Nanobody variants against a Bacteroidota muconolactone isomerase domain-containing protein

The target is a muconolactone isomerase domain-containing protein from Bacteroidota: MMKDIYLVHITLPDVFTPKFYALIPPHRNKINELLEQGVIRSYSLDMERKNIWVFIEGISEQEVMDILSTFPIIKEVKVNITELAYFDSAPINFPDLIMN

The starting nanobody, numbered sequentially along its chain, is: QVQLQESGGGLVQPGGSLRLSCAASGFTFSTYGMYWVRQAPEKGLEWVSTIGPDGGETYYKESVKGRFTVSRDNAKNTLYLQMNSLKPEDAAQYYCATKMQSGDGGFTDYRGQGTQVTVSS

Structure prediction before any mutation:
């Protein structure tokens, strides 16, 4: 059964305080874990470091909110969750494998 | 000038303990969060633990939770990492670090020279 895909828009603070900078390493670690697990399909940051867009798999909006609550930066940012009717992306092309 | 100096590394047997220290100067230590990273031979830097500016919020990589404790003494400008129940996979060069905004909106990581932790049977 296919899980639904949610687009999460995260708005970062206008000014990064030293406290906020301290959250970046644990936050990146959490994101890397979720990417490895396939829970997050993609994670993007704009050039001005104002916005993050995350595609998250979940069976419900509540599950997505639970995942977001584990983000170290969650209390310092604003989030908007949009359930998507469908999601397509270009496949990641691996080289044709020659099994050795 | 930001300066960070780690100490307290050494050789320990599996299951042993070490306490790392990091002396900080050249910035207002109490206003910045601090973190520990480590690097094993032929591997990239791995985040270990973070502590907020006032010591109230702490974060740990899952593999060290329950064994490592990060703390700080803002009166002494010193960061600590208590490492208990050490495992061979914990062997690495350990660095204390902080992250500050660079001049064009990016970030600069500052870290010390590191201290070596070796775990051998």
């Amino acid at each position: 059964m296919m899980k639904d895909i949610y687009l999460v828009h995260i708005t970062l603070p206008d000014v990064f305080t030293p406290k906020f900078y301290a959250l970046i390493p644990p936050h990146r670690n959490k994101i890397n874990e979720l990417l490895e697990q396939g829970v997050i399909r993609s994670y993007s940051l704009d050039m001005e470091r104002k916005n993050i867009w995350v595609f998250i798999e979940g069976i419900s909006e509540q599950e997505v909110m639970d995942i977001l609550s584990t983000f170290p930066i969650i209390k310092e940012v604003k989030v908007n969750i949009t359930e998507l009717a469908y999601f397509d992306s270009a496949p990641i092309n691996f080289p044709d494998l020659i099994m050795n | 000038q930001v300066q960070l100096q780690e100490s307290g590394g050494g050789l320990v047997q599996p299951g042993g303990s070490l306490r790392l220290s990091c002396a900080a100067s050249g910035f207002t230590f109490s206003t910045y969060g601090m973190y520990w990273v480590r690097q094993a031979p032929e591997k990239g830097l791995e985040w270990v633990s973070t502590i907020g500016p006032d010591g109230g919020e702490t974060y740990y990589k899952e593999s060290v939770k329950g064994r490592f404790t990060v703390s700080r003494d803002n009166a002494k400008n010193t960061l600590y990492l208590q490492m208990n129940s050490l495992k061979p996979e914990d062997a690495a060069q350990y660095y204390c670090a902080t992250k500050m905004q660079s001049g064009d909106g990016g970030f600069t990581d500052y870290r010390g020279q590191g201290t070596q932790v070796t775990v051998s049977s």

All structures and outcomes here are computed rather than measured, with each effect judged by comparing predicted interfaces.

The first variant combines G33->I in the nanobody's CDR1 with Q101->L in CDR3, and it comes out behind the starting design in the prediction. G33 lightly brushes target P18 and A22, while Q101 lies against target Y21 and hydrogen bonds to it. Isoleucine needs more room than glycine, and a leucine side chain cannot make that bond. Either could matter, but the variant cannot be placed reliably on the target, so its contacts are unknown.

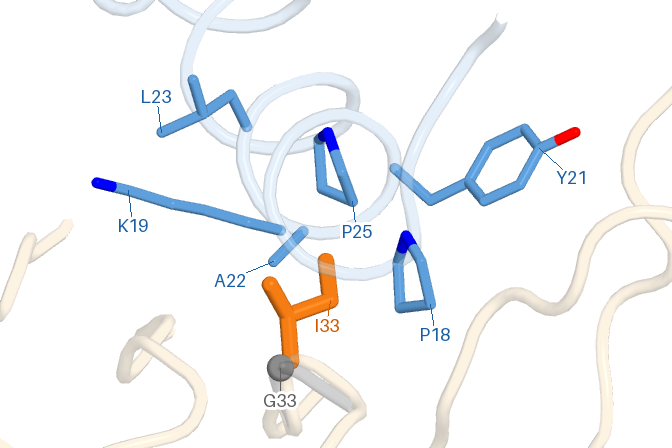
G33->I laid onto the earlier pose near target P18, Y21 and A22, with the old residue in gray, the new side chain in orange and target residues in blue. Here and below, any dashes link polar atoms that lie close in one sampled model; only those that persist from model to model count as bonds in the text.

With E57->R and Y59->A, both in CDR2, the modelled interface deteriorates sharply. Binder E57 only grazes target K19 and L23, whereas binder Y59 rests on a nonpolar patch of target L23, P26 and P72. No dependable pose emerges. Losing the ring would uncover that patch, and arginine would bring positive charge near target K19, so both may contribute.

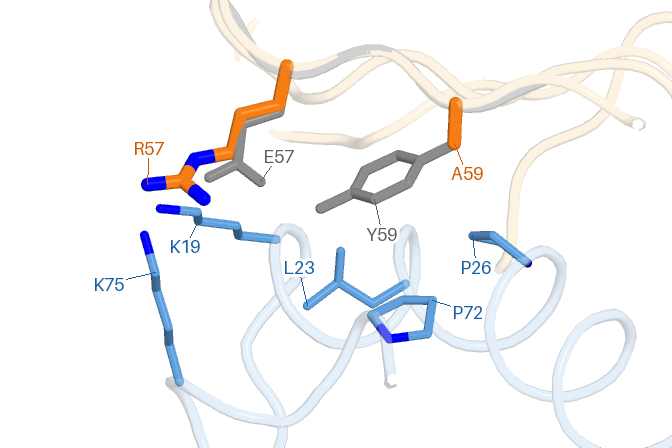
Y59->A and E57->R laid onto the earlier pose, near target K19, L23, P26 and P72.

T50->Y, alone in CDR2, is computed to be strongly unfavorable. The binder's small threonine sits against target A22 and P26. The tyrosine variant has no trustworthy placement, and my inference is that its ring is too large for the space between the two proteins.

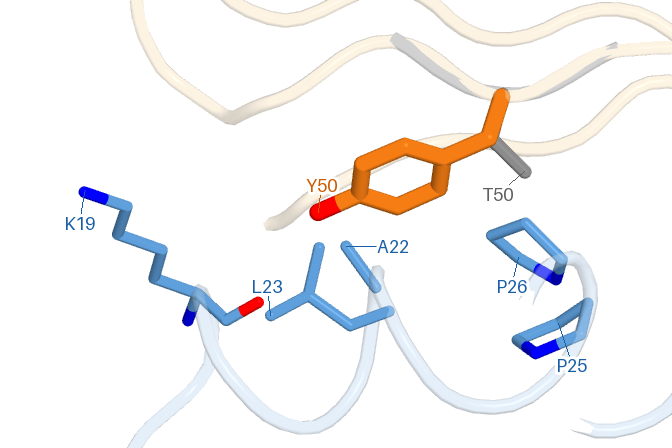
T50->Y overlaid on the earlier pose, near target A22, P25 and P26.

G105->H in CDR3 is computed to be favorable. The glycine makes only glancing contact with target R49. Histidine hydrogen bonds to the backbone of target P13 and D14 and nestles against target F16, R49 and K50. A compact ring with polar nitrogens seems well suited to these target loops, which offer both exposed backbone and side chains to lean on. This becomes the best design so far, and H105 is carried forward.

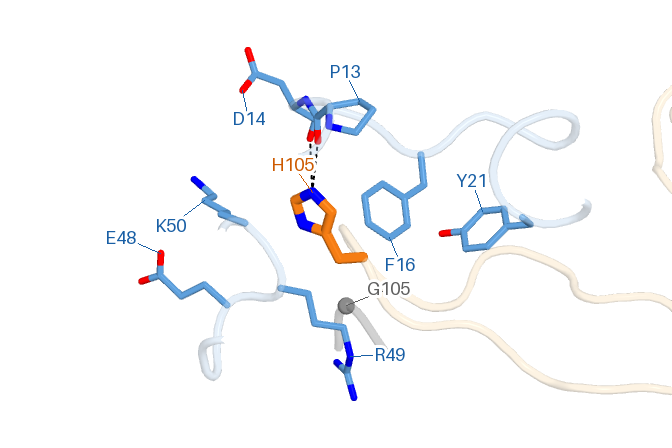
G105->H among target P13, D14, F16, R49 and K50.

Pairing Y35->F in CDR1 with T50->A in CDR2 is predicted to be very harmful. In the best design so far, Y35 contacts target P25, and T50 contacts target A22 and P26 on the same helix. Both mutations remove a hydroxyl, and alanine also gives up some packing surface. The variant's pose is too uncertain to interpret, and neither mutation can be blamed alone.

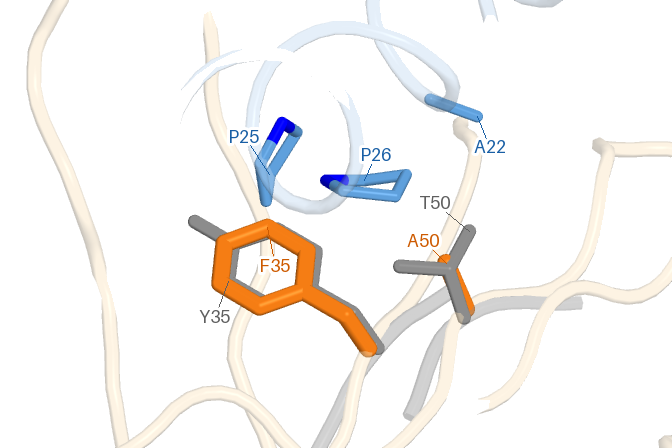
T50->A and Y35->F beside target A22, P25 and P26.

With T31->E in CDR1 and F107->W in CDR3, the modelled interface improves. Binder position 31 just skims target P18 before and after. Binder F107 lies against target Y21 and I24, and tryptophan keeps both while also reaching target R49. The broader ring is a plausible explanation, since it can cover nonpolar surface and lie along an arginine, but the two mutations are not tested separately. Both join the best design so far.

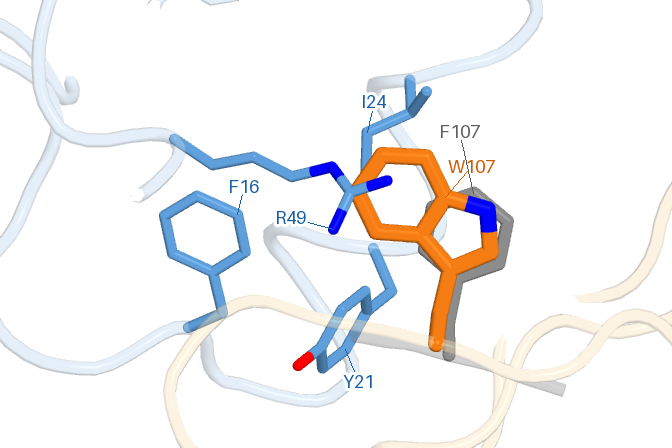
F107->W with target F16, Y21, I24 and R49.

The combination of Y59->N in CDR2 and G106->L in CDR3 is heavily disfavored by the calculation. Beforehand, Y59 covers target L23 and P26, and the backbone of G106 hydrogen bonds to target Y21. Afterward, the nanobody has no reliable position. Asparagine offers less nonpolar surface, and leucine may disturb a loop shape that relies on glycine's flexibility.

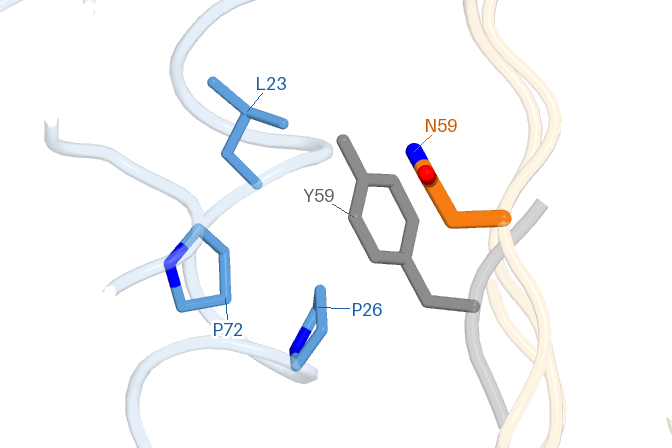
Y59->N with target L23, P26 and P72.

A variant carrying Y35->I in CDR1 and K99->F in CDR3 comes out far behind in the prediction. Y35 sits firmly on target P25, but isoleucine only brushes target A22 and P25. K99 lies along target I24 and P25, while phenylalanine meets target Y21 instead. Elsewhere, binder T50 gains a hydrogen bond to the target A22 backbone, but those from binder K61 to target N29 and binder H105 to target P13 disappear. Loosening the hold around target P25 from two positions at once may explain the result.

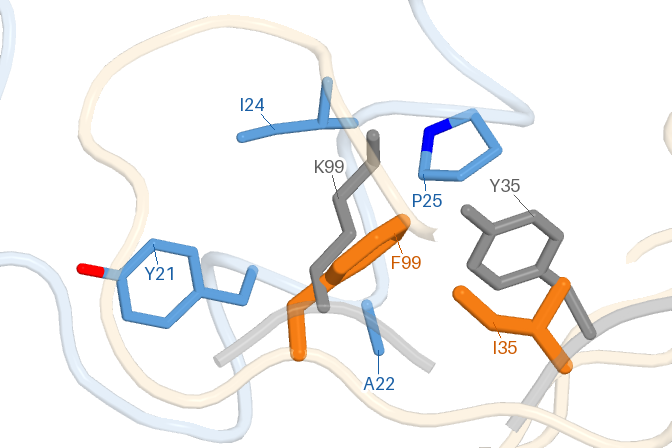
K99->F and Y35->I around target Y21, A22, I24 and P25.

E31->L in CDR1 together with D104->Y in CDR3 is predicted to be harmful. Binder position 31 stays at the fringe of target P18. D104 hardly reaches target Y21, and the tyrosine settles against target K50. Meanwhile, binder H105 loses its own contact with K50 and gains a hydrogen bond to the target R49 backbone. These exchanges do not clearly explain the outcome.

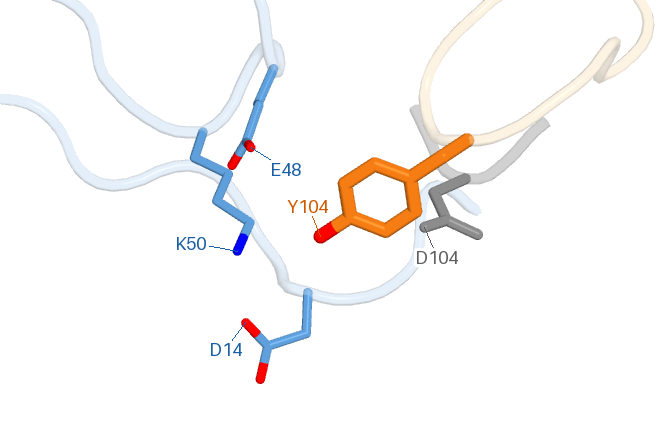
D104->Y near target D14, E48 and K50.

G33->I, now made alone on the best design so far, is strongly disfavored by the calculation. Where glycine lightly meets target P18 and A22, isoleucine presses against target Y21 and A22. New contacts appear, including a salt bridge from binder K61 to target E33. However, binder T50 leaves target P26, and target K19 loses both its packing with binder P53 and its salt bridge with binder E57. The added bulk probably disturbs how CDR2 sits on the helix.

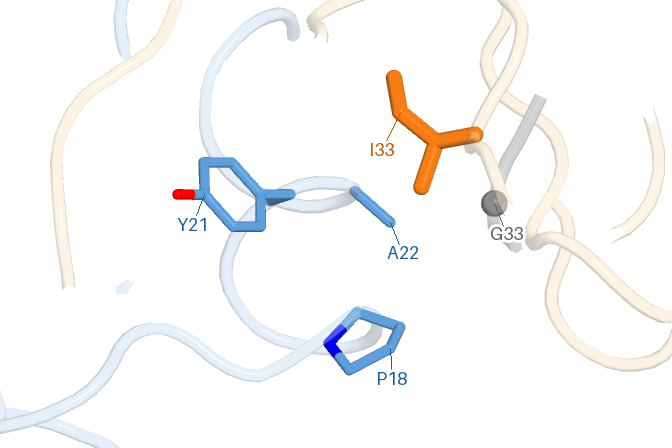
G33->I next to target P18, Y21 and A22.

When Y35->L in CDR1 accompanies H105->Q in CDR3, the modelled interface deteriorates greatly. Leucine still contacts target P25, but glutamine keeps no stable contact, giving up histidine's hydrogen bonds to target P13 and D14 and its packing with target F16, R49 and K50. The nanobody shifts, with K99 leaving target I24 and G106 losing its bond to target Y21. Glutamine may be too flexible to replace the ring, though the leucine could share responsibility.

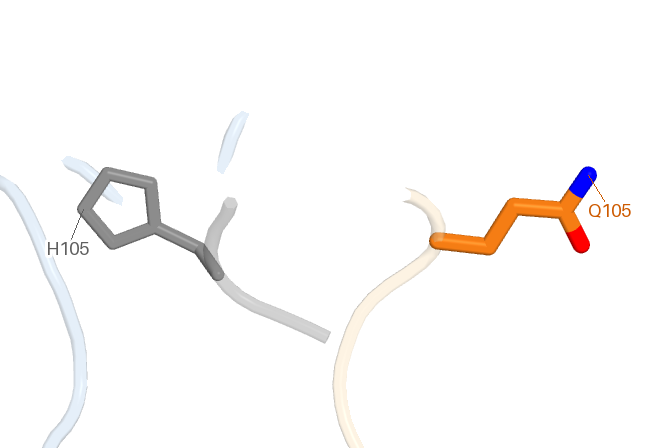
H105->Q, with the previous binder laid onto the new pose.

The single CDR2 mutation T50->M is predicted to be very harmful. Threonine fits against target A22 and P26, and with methionine the complex can no longer be modelled with confidence. Since a flexible side chain fares badly here just as tyrosine does, limited space seems the likeliest cause.

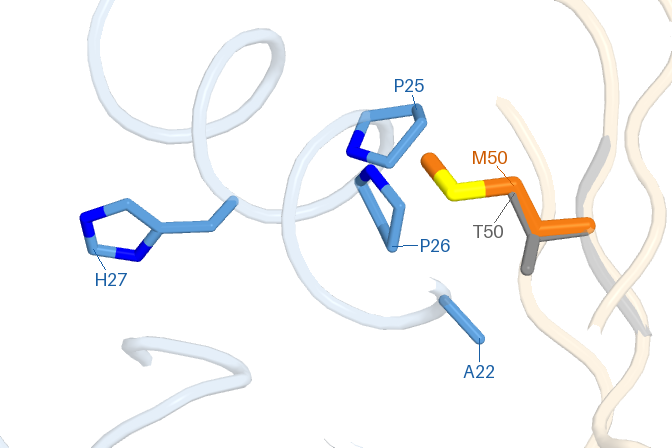
T50->M laid onto the earlier pose, beside target A22, P25, P26 and H27.

Two CDR3 mutations, K99->Y and H105->T, are together computed to be highly unfavorable. Tyrosine retains lysine's contact with target I24 but not with P25. Threonine replaces histidine's network in the target loops with just a hydrogen bond from its own backbone to target R49. Binder W107 picks up target F16, but target Y21 loses its packing with binder Q101 and its bond to binder G106. The disturbance appears to spread along CDR3, and either mutation could be behind it.

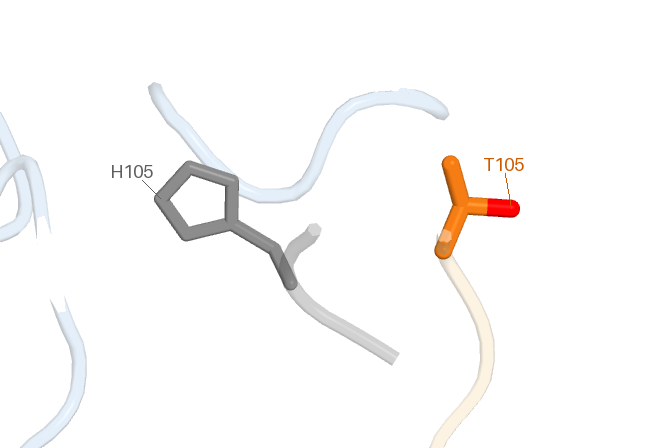
H105->T, with the earlier binder superimposed on the new pose.

The variant with G55->D in CDR2 and D104->G in CDR3 comes out ahead in the prediction. Binder position 55 has no lasting target contact in either form, and position 104 remains only marginally in touch with target Y21. Binder H105 gains a hydrogen bond to the target R49 backbone and leaves target K50, while binder E57 loses its salt bridge to target K19. Glycine might help the loop settle, but the same H105 exchange occurs in the variant with D104->Y, so the contacts offer no clear explanation. Both mutations are carried into the best design so far.

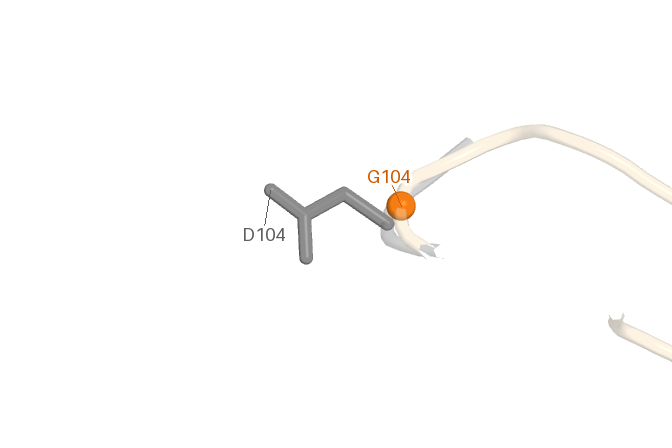
D104->G in the nanobody's CDR3.

Y59->N on its own comes out behind in the prediction. The binder's tyrosine spans target L23 and P26, whereas asparagine reaches only P26. This isolates a cost at position 59 and suggests that a short polar side chain cannot cover the nonpolar patch as an aromatic ring does.

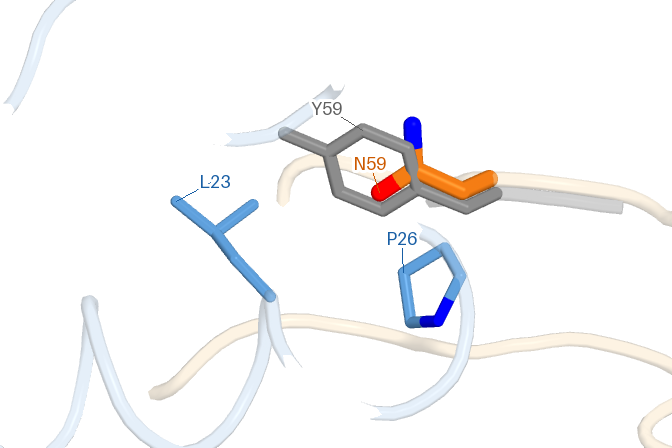
Y59->N beside target L23 and P26.

Combining Y35->A in CDR1 with W107->R in CDR3 is strongly disfavored by the calculation. It removes the ring on target P25 as well as the ring spanning target Y21, I24 and R49, and no convincing pose remains. Alanine is probably too short, while arginine would put a positive charge beside target R49. Their separate effects are unknown.

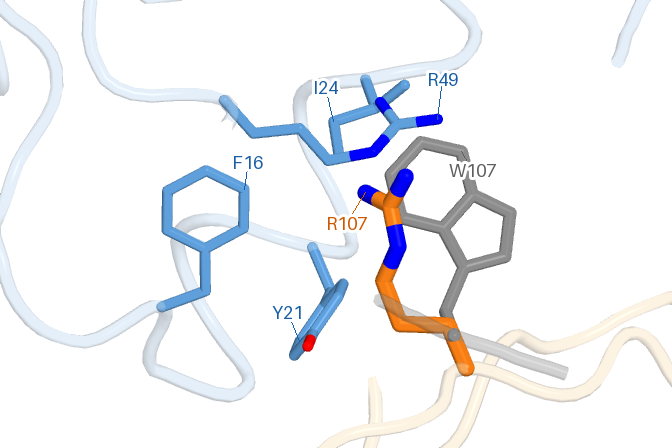
W107->R with target F16, Y21, I24 and R49.

With P53->F in CDR2 and H105->W in CDR3, the modelled interface deteriorates severely. Phenylalanine touches target P18 and K19, as proline does. In the best design so far, H105 hydrogen bonds to the backbone of target P13, D14, E48 and R49 and rests against target F16 and R49. Tryptophan instead leans on target E48 and bonds to R49 through its own backbone, and binder G106 loses its bond to target Y21. The lost hydrogen bonds are the most visible suspect, although replacing the proline may also carry a cost.

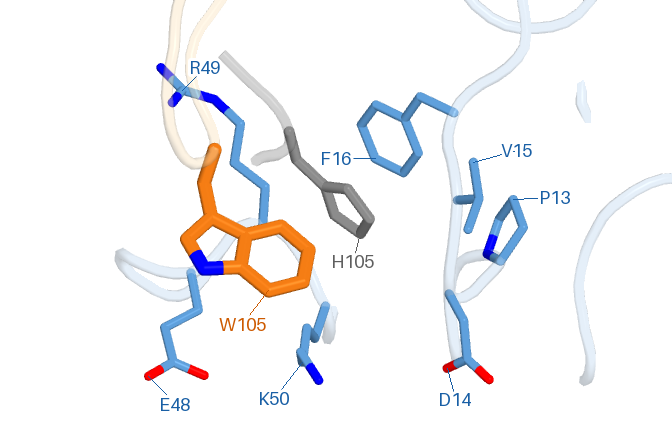
H105->W among target P13, D14, F16, E48 and R49.

H105->Y, alone in CDR3, is computed to be unfavorable. Like tryptophan, tyrosine lies against target E48 and uses its backbone to bond to target R49, losing histidine's bonds to the target backbone. New contacts from binder K99 to target Y21 and binder W107 to target F16 do not make up the difference. Histidine's size and ring nitrogens appear to matter more than aromatic character alone.

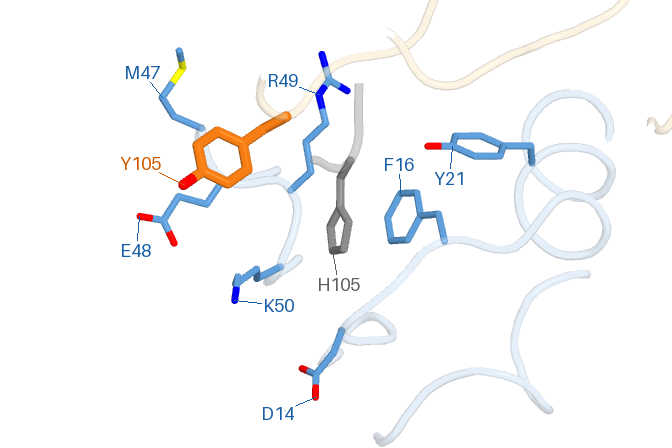
H105->Y among target D14, F16, E48, R49 and K50.

The best design overall carries T31->E, G55->D, D104->G, G105->H and F107->W. It comes out far ahead of the starting design in the prediction, and its interface is modelled with confidence. Its sequence is: QVQLQESGGGLVQPGGSLRLSCAASGFTFSEYGMYWVRQAPEKGLEWVSTIGPDDGETYYKESVKGRFTVSRDNAKNTLYLQMNSLKPEDAAQYYCATKMQSGGHGWTDYRGQGTQVTVSS

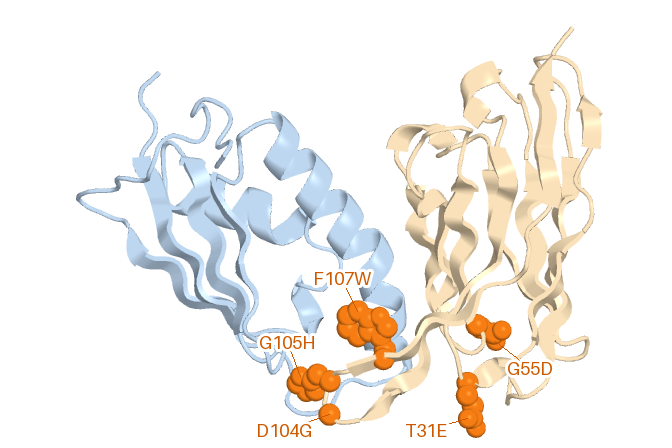
The whole final complex, with the target in pale blue, the nanobody in pale orange and side chains that differ from the start as orange spheres.

The predictions favor a binder that fits closely along the target's helical stretch from P18 to N29 while reaching the nearby loops with CDR3. On the helix, the preferred design uses aromatic side chains: binder Y35 on target P25, framework W47 on target P25, P26 and N29, and Y59 on target L23 and P26. Of these, only Y59 is tested by a single mutation. Binder P53 meets target P18 and K19, binder K99 lies along target I24 and P25, and binder K61 hydrogen bonds to target N29. Where the surfaces come close, the calculation prefers small residues, with glycine at binder position 33 and threonine at 50.

In CDR3, the clearest preference is for histidine at 105, which bonds to the backbone of target P13, D14, E48 and R49. Beside it, binder Q101, G106 and W107 gather around target Y21, with the tryptophan also covering target I24 and R49. Binder E31, D55 and G104 make little or no direct contact, and their individual value is unresolved. The predictions argue against bulk at 33 or 50, a short side chain at 59, and a larger ring at 105. Less directly, since the evidence comes from paired mutations, they also favor leaving Y35, K99, G106 and W107 in place.